Nanobody variants against a Bacteroidota nucleotidyl transferase domain-containing protein

Target sequence: MILAAGRGLRMMPLTTNTSKAMIQFNNAMLIGNSLKQLKKLDFESISITVGYKGAELAEYAIKEGVHNVFNTNEKGNSWWLYNTLLQQLDEPLLVLTCDNIVEIDLEWISEQYAKLNSPTCMLIPVKPIKGIEGDFIQTENNQITTLSRTEETPIYGSGIQVLNPKKINDSTEKAENFYDVWQQLMKQNLLFASEAYTKTWFSINTEQQLHTAEKLYT

Starting nanobody, numbered sequentially along the chain: QVQLQESGGGLVQPGGSLRLSCAASGFTFSIYDMYWVRQAPEKGLEWVSTIKKDSITTYYKDSVKGRFTVSRDNAKNTLYLQMNSLKPEDAAQYYCARPITKTYDEYYRGQGTQVTVSS

Predicted complex (target, then binder):
Amino acid sequence: MILAAGRGLRMMPLTTNTSKAMIQFNNAMLIGNSLKQLKKLDFESISITVGYKGAELAEYAIKEGVHNVFNTNEKGNSWWLYNTLLQQLDEPLLVLTCDNIVEIDLEWISEQYAKLNSPTCMLIPVKPIKGIEGDFIQTENNQITTLSRTEETPIYGSGIQVLNPKKINDSTEKAENFYDVWQQLMKQNLLFASEAYTKTWFSINTEQQLHTAEKLYT
Amino acid sequence: QVQLQESGGGLVQPGGSLRLSCAASGFTFSIYDMYWVRQAPEKGLEWVSTIKKDSITTYYKDSVKGRFTVSRDNAKNTLYLQMNSLKPEDAAQYYCARPITKTYDEYYRGQGTQVTVSS
């Protein structure tokens, strides 16, 4: 699943008339890097969420080989977990965001997930990068105990996670944002973190970060 | 519990003025960038203005620049939008918004306040 329904308020005015996922990055769309990689990884299905300008994004995504498009316009980014047929899926699902420039290492991610005994939800943290804010993670034996905007730790959230939708539905009350889902899972000791991801990762949430990424990853 | 309450909407003639307020509670207001967005009937959500947590850095949609002024009072946990020279195209439900996490692009917003511009 690629989360691409965000309005991109942090990139305004650049996103005034376009979805964030469709912003130009190195002569392609921002979402295009992740889609190209996922096509090579032989997934059984690739899904995206869409919001503002969702019809345009859906058309592009389908041409690029996306199998499913979920319209989550004016919904939170965890809404689809509870309100679609995916709520019954009892299999691990890789969740990404369109905001990231990432080198996807599915074999490593799968090994981390298996090492933790296939948990209900595993966040994939990264080492903090200068100029990129994040939600800092504290753990005890890979179990997440705290998510904090302000209490700095060596790792923070990347927007990459592996989750099991059926197990989430069985253990949580419906929530429209992932912060509320994660808070419920933490209270039950069901939220885990992998080791820090060491492949390329960068987050584009502002116009300045877009320009920085174009210099670094041309 | 994060709460945002918009107020100050109403009916105004073209060329008139309104001042919107957004009362914030349940979080540390002073550390968040804040946003004004609006929605007209049968239209999508439209960005209007941004004010950074420094209370100084502001951005505006081109169609409202020079007519609208965003401001904040961190001591009162309140966000403001001064709307001058109102046009019929400014008629909408107005919302204030705050980011939920740094990781994902999603926002809390209130129930909104209606701005109606009538001839």
């Amino acid at each position: 699943m690629i989360l691409a329904a965000g309005r991109g308020l942090r990139m305004m005015p650049l996103t005034t008339n376009t979805s964030k996922a469709m912003i130009q990055f190195n002569n392609a769309m921002l979402i295009g890097n992740s889609l190209k990689q996922l096509k090579k990884l032989d997934f059984e299905s690739i899904s995206i969420t869409v919001g503002y300008k969702g019809a345009e994004l859906a058309e592009y995504a389908i041409k690029e080989g996306v199998h499913n498009v979920f319209n989550t316009n004016e919904k939170g980014n965890s809404w689809w977990l509870y309100n679609t047929l995916l709520q019954q899926l009892d299999e691990p699902l890789l969740v990404l965001t369109c905001d990231n420039i990432v080198e996807i290492d599915l074999e490593w991610i799968s090994e981390q997930y298996a090492k933790l005994n296939s948990p209900t939800c595993m966040l994939i943290p990264v080492k903090p990068i200068k100029g990129i804010e994040g939600d800092f993670i504290q753990t005890e034996n890979n179990q997440i105990t705290t998510l904090s905007r302000t209490e700095e730790t060596p790792i923070y959230g990347s927007g990459i996670q592996v989750l099991n939708p059926k197990k989430i539905n069985d253990s949580t009350e419906k929530a429209e944002n992932f912060y509320d889902v994660w808070q419920q899972l933490m209270k039950q000791n069901l939220l885990f973190a992998s080791e820090a991801y060491t492949k390329t990762w960068f987050s584009i949430n502002t116009e300045q970060q877009l320009h920085t990424a174009e210099k670094l990853y041309t | 519990q994060v709460q945002l309450q918009e107020s100050g909407g109403g009916l105004v003639q073209p060329g008139g003025s309104l001042r919107l307020s957004c009362a914030a509670s349940g979080f540390t207001f002073s550390i968040y960038d804040m946003y004004w967005v609006r929605q007209a009937p049968e239209k999508g959500l439209e960005w209007v203005s941004t004010i950074k947590k420094d209370s100084i850095t502001t951005y505006y949609k081109d169609s409202v620049k020079g007519r609208f002024t965003v401001s904040r009072d961190n001591a009162k946990n309140t966000l403001y939008l001064q709307m001058n020279s109102l046009k019929p195209e400014d008629a909408a439900q107005y919302y204030c918004a705050r980011p939920i996490t740094k990781t994902y692009d999603e926002y809390y917003r209130g129930q909104g306040t209606q701005v109606t511009v009538s001839s």

All structures and binding outcomes here were predicted by a model, and none was measured in an experiment.

1. The first candidate carried Y107L in CDR3, where the tyrosine lay against the target's Leu9 and hydrogen-bonded to its backbone. It came out behind the starting design, the initial baseline, in the prediction. The model could not place this nanobody with confidence, so there were no reliable contacts to explain the result.

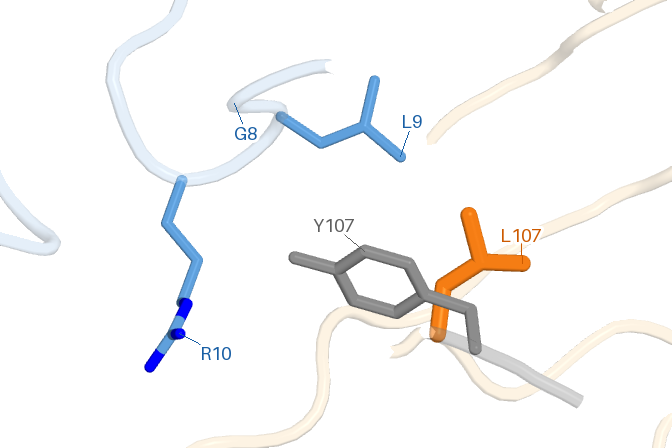
Y107L beside target Gly8, Leu9 and Arg10, with the old side chain in gray, the new one in orange and target residues in blue. In every panel, a dashed line is a polar contact in that particular model; the discussion ignores those that don't recur across predictions.

2. D105L replaced a CDR3 aspartate that rested on target Gly6 and hydrogen-bonded to the backbone of Arg7 and Gly8. The predicted effect was strongly negative. No dependable pose emerged, but a leucine side chain cannot accept hydrogen bonds, and losing that hold on the glycine-rich loop was a plausible cause.

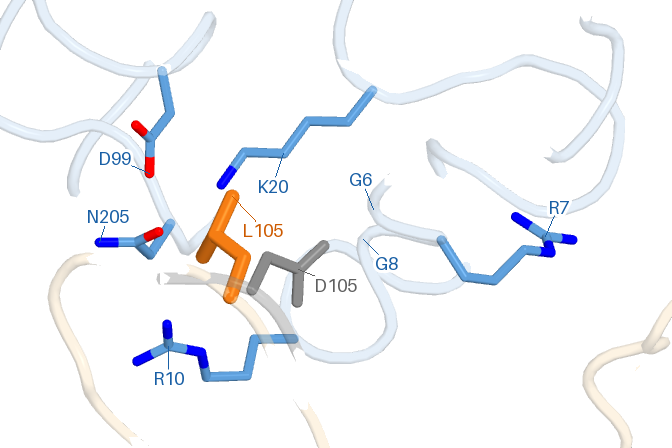
D105L with target Gly6, Arg7, Gly8 and Arg10.

3. E106D shortened a CDR3 glutamate that touched target Asn77 and Asn177, bonding to both the side chain and the backbone of Asn77. This candidate was superior by the score and became the baseline. Asp106 kept only the packing and backbone bond with Asn77. Nearby, the binder's Tyr104 gained a main-chain bond to target Arg10, while its Tyr107 lost the bond to target Leu9. The shorter acid may have let the loop settle more comfortably.

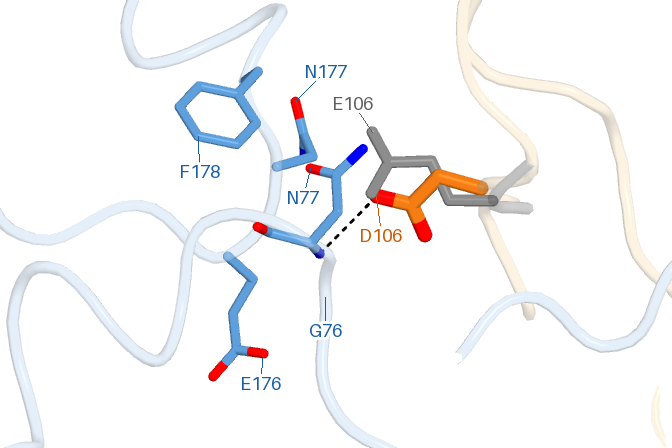
E106D among target Gly76, Asn77 and Asn177.

4. K102F altered a CDR3 lysine that lay along target Glu133, Gly134 and Arg149, with its main chain bonded to Arg10 and Asp135. Its charge paired with Glu133 but also sat close to the positive Arg149. The candidate came out about level in the prediction and was not kept. Phe102 preserved the packing and main-chain bonds, and the binder's Lys53 took up a salt bridge with Glu133, suggesting that a charge at 102 was dispensable.

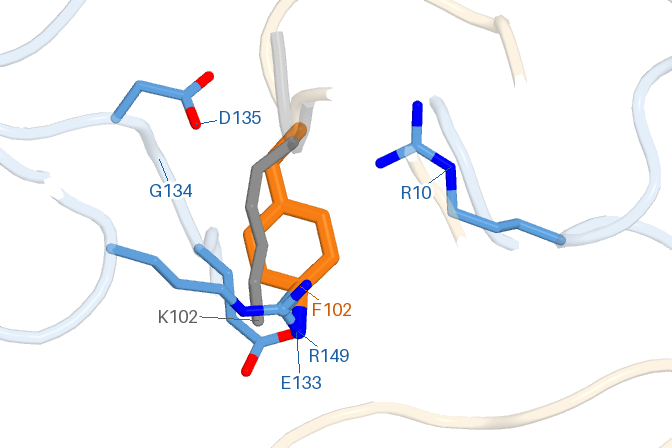
K102F near target Glu133, Gly134, Asp135 and Arg149.

5. Y107W enlarged a ring whose only partner in this baseline was target Leu9. The predicted effect was roughly neutral, and tyrosine stayed. Trp107 reached both Leu9 and Arg10 of the target, but the binder's Lys102 lost its main-chain bond to Arg10, so gain and loss may have cancelled.

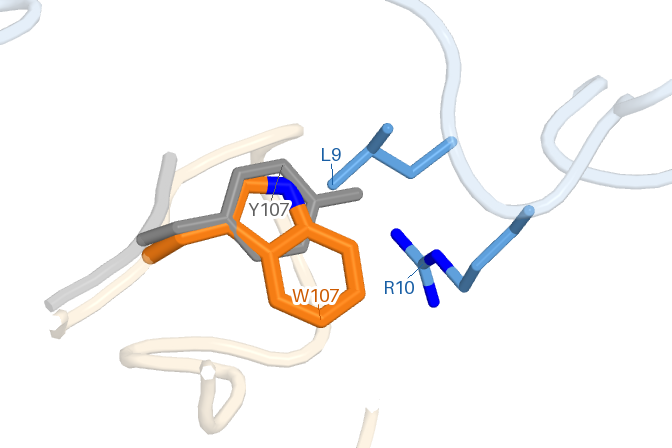
Y107W next to target Leu9 and Arg10.

6. K102A cut back the lysine that bridged to target Glu133 and ran past Gly134 and Arg149. It came out ahead in the prediction and joined E106D in the baseline. Ala102 still touched all three residues, and its main chain bonded to target Arg10, Asp135 and, in this model, Asn205. The binder's Lys53 took over the salt bridge, its Tyr35 met target Arg10, and its Thr103 traded bonds to target Asp135 for contact with Ser158. Framework Gln39 lost its bond to target Glu74. The likely benefit was removing a positive charge beside Arg149 without adding the bulk of phenylalanine.

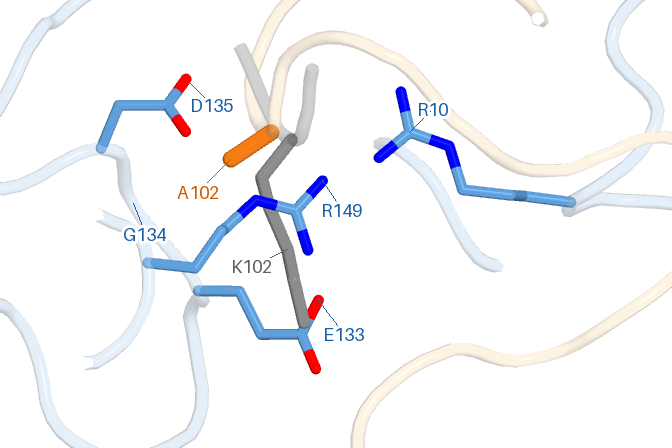
K102A with target Arg10, Glu133, Asp135 and Arg149.

7. P99T changed a CDR3 proline that had no consistent contact with the target. The predicted effect was positive, and the mutation was carried forward with the previous two. Thr99 leaned on target Arg10 and hydrogen-bonded to Arg149, although the binder's Arg98 now also sat near that positive charge. The new contacts probably helped, and relief from proline's backbone restraint may have contributed.

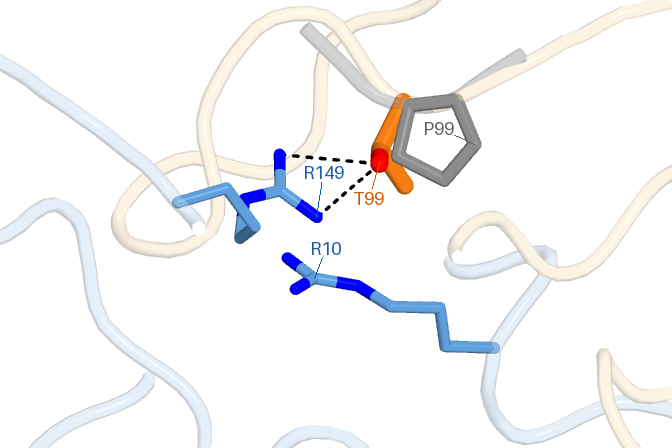
P99T and target Arg10 and Arg149.

8. D106T exchanged the aspartate that touched and hydrogen-bonded to target Asn77. The candidate was inferior to the baseline by the score. Thr106 stayed against Asn77 without the bond, and the binder's Tyr107 lost a bond it had by then formed to the backbone of target Arg10. A branched, neutral side chain apparently suited Asn77 less well than a short carboxylate.

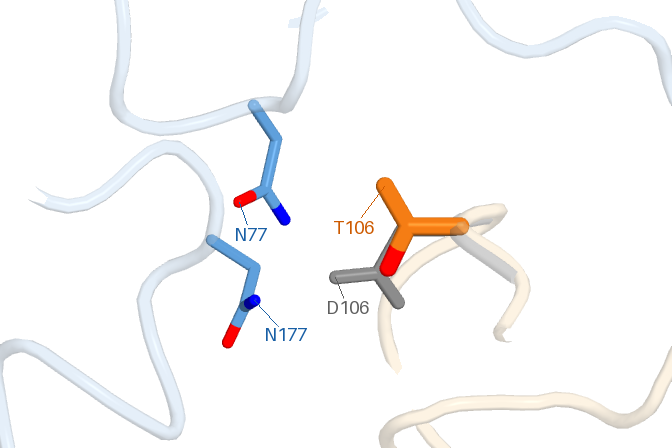
D106T beside target Asn77 and Asn177.

9. A102Q lengthened the alanine that sat against target Glu133, Gly134 and Arg149. The two designs were about equal by the score, so alanine remained. Gln102 added hydrogen bonds to Glu133 and Arg149, but among other shifts the binder's Thr99 lost its own bond to Arg149. A flexible, neutral side chain seemed to fit here while mostly redistributing the interactions.

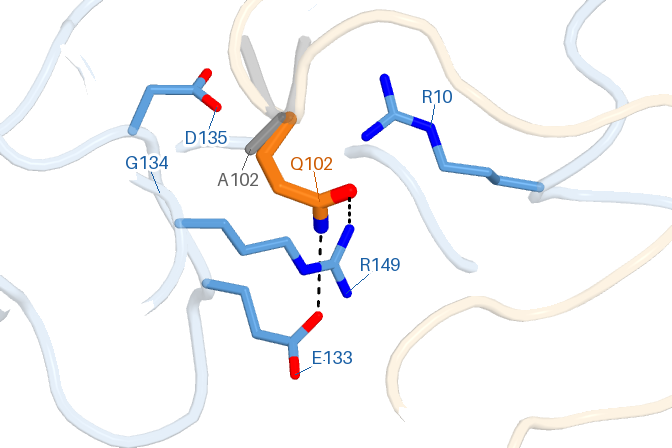
A102Q among target Glu133, Gly134 and Arg149.

10. Y104A removed a CDR3 ring enclosed by target Leu3, Thr97, Gly159, Phe178 and Trp182, with its hydroxyl bonded to Gln161 and the Gly159 backbone. This candidate came out far behind in the prediction. Ala104 retained only the main-chain bond to target Arg10. Emptying a largely hydrophobic pocket and abandoning its polar partners most likely accounted for the drop.

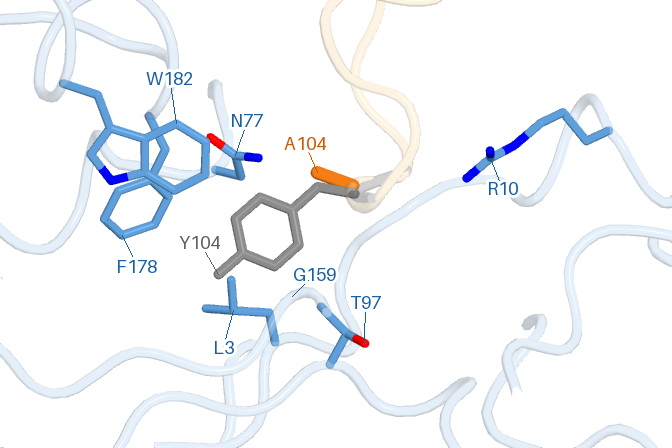
Y104A with target Leu3, Thr97, Gly159, Phe178 and Trp182.

11. Y104D put an acid in place of the same tyrosine, which filled the pocket around target Leu3, Phe178 and Trp182. By the score it was greatly inferior. Asp104 kept the main-chain bond to target Arg10 and bonded to Asn77, but made none of the tyrosine's pocket contacts. A small, charged group was presumably a poor substitute for a buried aromatic ring, even with a new polar partner.

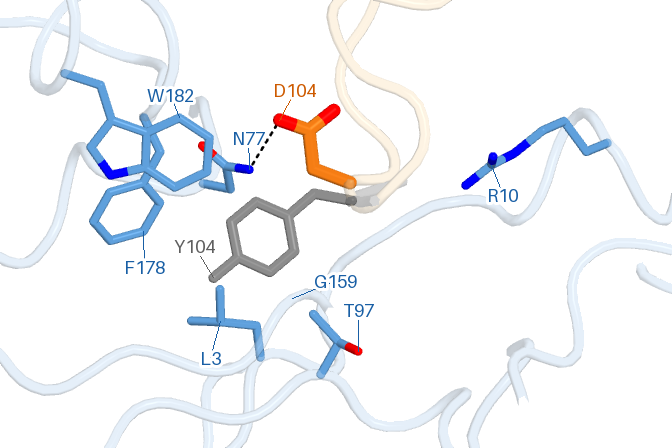
Y104D with target Leu3, Asn77, Phe178 and Trp182.

12. D105W placed an indole where the aspartate met target Gly6 and bonded to the backbone of Arg7 and Gly8. The predicted effect was negative and large. Trp105 spread across target Leu3, Ala5, Gly6 and Asn77 but made neither bond, and the binder's Tyr104 lost its main-chain bond to target Arg10. Broader contact apparently could not replace hydrogen bonding to this loop.

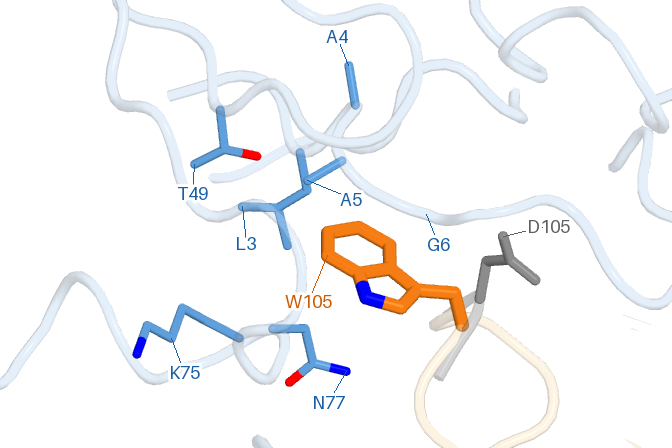
D105W near target Leu3, Ala5, Gly6 and Asn77.

13. Y107L was tried again on the current baseline, where the tyrosine lay on target Leu9 and bonded to the backbone of Leu9 and Arg10. The candidate came out behind in the prediction. Leu107 kept the Leu9 contact without either bond. The binder's Asp105 also exchanged its bonds to target Arg7 and Gly8 for a salt bridge with Arg10, and its Thr99 lost the bond to target Arg149. The tyrosine may therefore have helped hold neighbouring CDR3 residues in position.

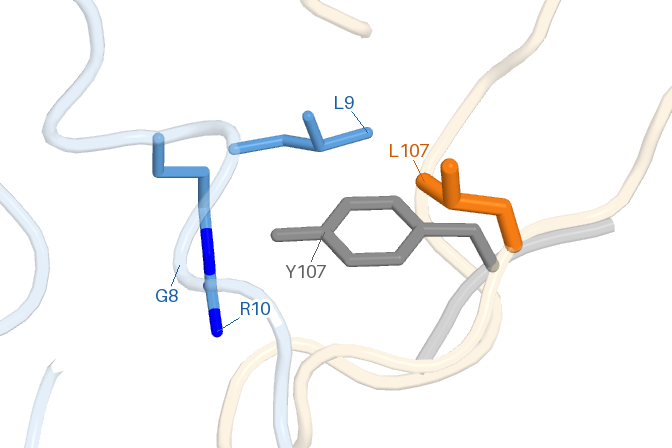
Y107L alongside target Gly8, Leu9 and Arg10.

14. A102R introduced arginine at the alanine adjoining target Glu133, Gly134 and Arg149. It was inferior by the score. Arg102 formed a salt bridge with Glu133 and bonded to the Arg149 backbone, but also brought its charge close to that arginine, and a few contacts elsewhere fell away. Repulsion plausibly outweighed the bridge, consistent with lysine also ranking below alanine.

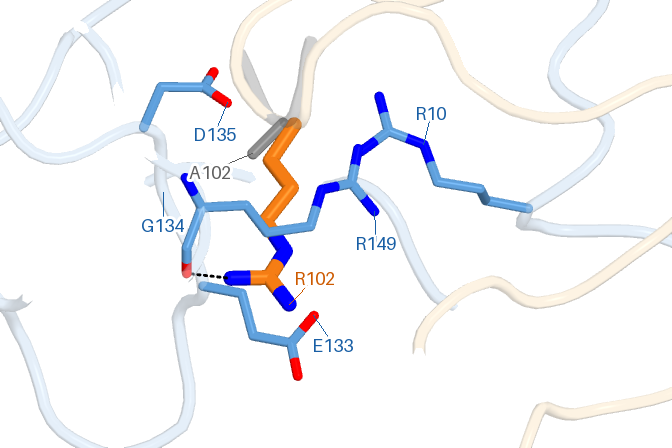
A102R beside target Glu133, Asp135 and Arg149.

15. Y32W changed a CDR1 tyrosine that rested against target Arg149. Here the predicted effect was negative. Trp32 still met Arg149, but the binder's Ile31 lost contact with target Arg149 and Thr150, and its Lys53 lost the bridge to target Glu133. Although framework Gln39 regained its bond to target Glu74, the larger ring seemed to unsettle its neighbours.

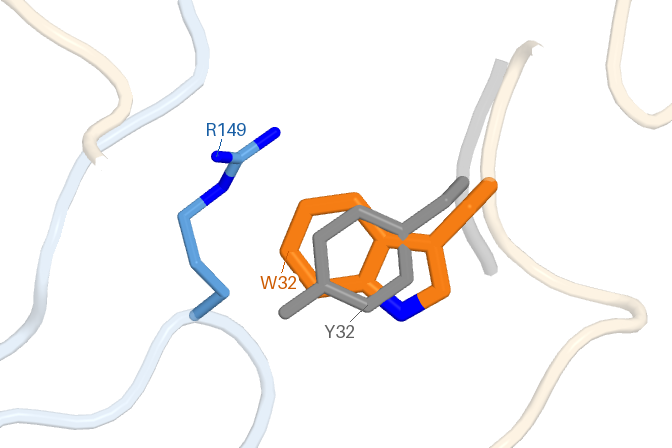
Y32W next to target Arg149.

16. D105S substituted a hydroxyl for the carboxylate that sat by target Gly6 and held the Arg7 and Gly8 backbone. In the prediction it came out behind. Ser105 kept the Gly6 contact and the Gly8 bond but not the Arg7 bond, and the binder's Tyr107 lost its bond to target Arg10. Retaining part of the hydrogen bonding may explain why serine cost less than leucine or tryptophan.

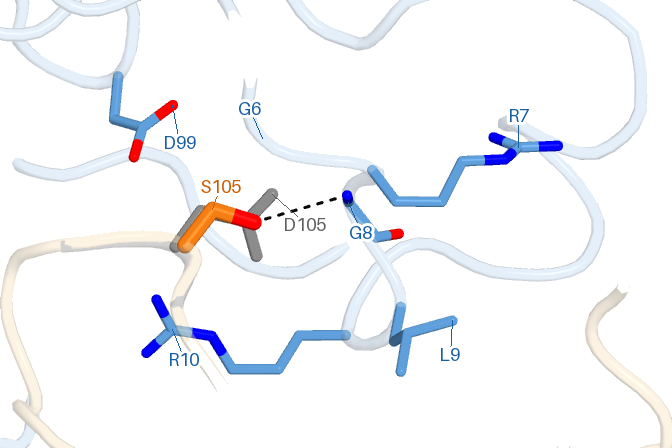
D105S with target Gly6, Arg7 and Gly8.

17. T103V swapped a hydroxyl for a methyl on the CDR3 threonine that touched target Ser158. The predicted effect was negligible, and the baseline stood. Val103 contacted target Gly157, Ser158 and Gly159, while the binder's Ile31 left target Thr150 and its Tyr107 lost the bond to target Arg10. The threonine hydroxyl appeared unnecessary in this background.

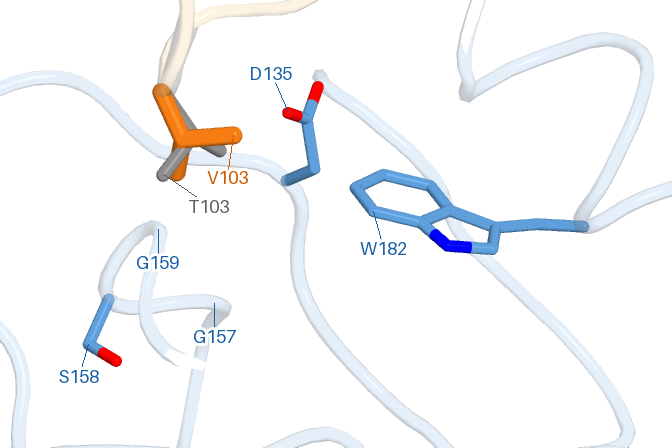
T103V along target Gly157, Ser158 and Gly159.

18. T103N gave an amide to that same position beside target Ser158. The candidate came out about even in the prediction and was not adopted. Asn103 lay along target Gly157 to Gly159 and bonded to the backbone of both glycines, while the binder's Tyr107 again lost its bond to target Arg10. The contacts did not clearly explain why the added bonds brought no gain.

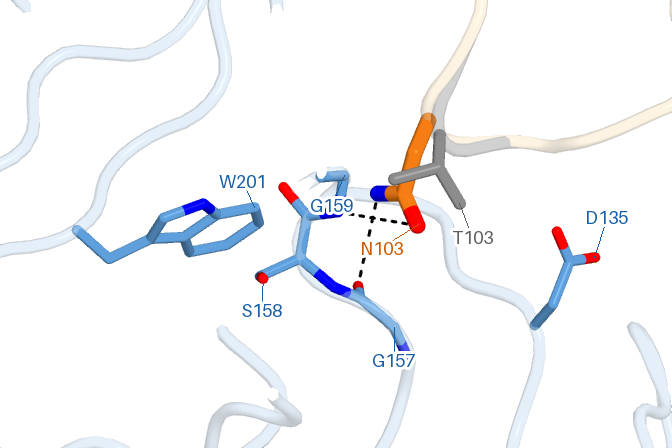
T103N near target Asp135, Gly157, Ser158 and Gly159.

The best design in the series was candidate 7, which combined P99T, K102A and E106D. It came out far ahead of the start in the prediction, and its interface was modelled with moderate confidence.

Its sequence: QVQLQESGGGLVQPGGSLRLSCAASGFTFSIYDMYWVRQAPEKGLEWVSTIKKDSITTYYKDSVKGRFTVSRDNAKNTLYLQMNSLKPEDAAQYYCARTITATYDDYYRGQGTQVTVSS

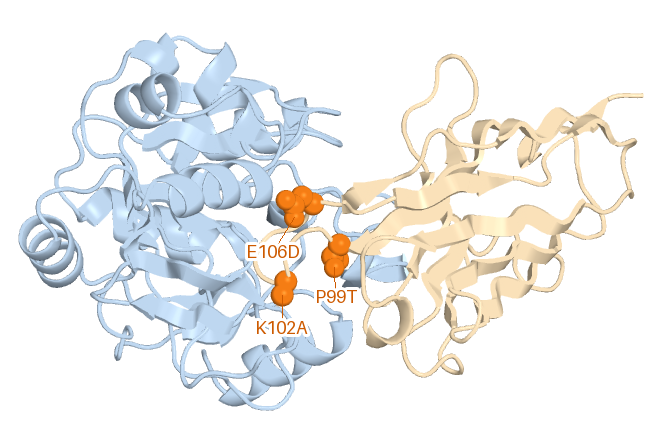
The whole final complex, with the target in pale blue, the binder in pale orange and the P99T, K102A and E106D side chains as orange spheres.

The predictions favored an interface carried by CDR3, above all by Tyr104 and Asp105. At 104 they favored a tyrosine filling the pocket of target Leu3, Thr97, Phe178 and Trp182, with its hydroxyl reaching Gly159 and Gln161. At 105 they favored a short carboxylate against the backbone of target Arg7 and Gly8. Around these, the preferred binder residues were aspartate at 106 for target Asn77, threonine at 99 for target Arg10 and Arg149, an aromatic ring at 107 on target Leu9, and neutral alanine or glutamine at 102. Position 103 accepted threonine, valine or asparagine. The binder's Tyr35, Val37 and Trp47 also covered target Leu9, and its Ile100 and Thr101 met target Tyr179, but these were never varied.

The predictions most strongly disfavored emptying the pocket at 104 or putting a bulky hydrophobic residue at 105. Smaller penalties came from a positive charge at 102, serine at 105, threonine at 106, leucine at 107 and tryptophan at 32. Added contacts alone did not reliably improve predicted binding, particularly when they displaced existing hydrogen bonds.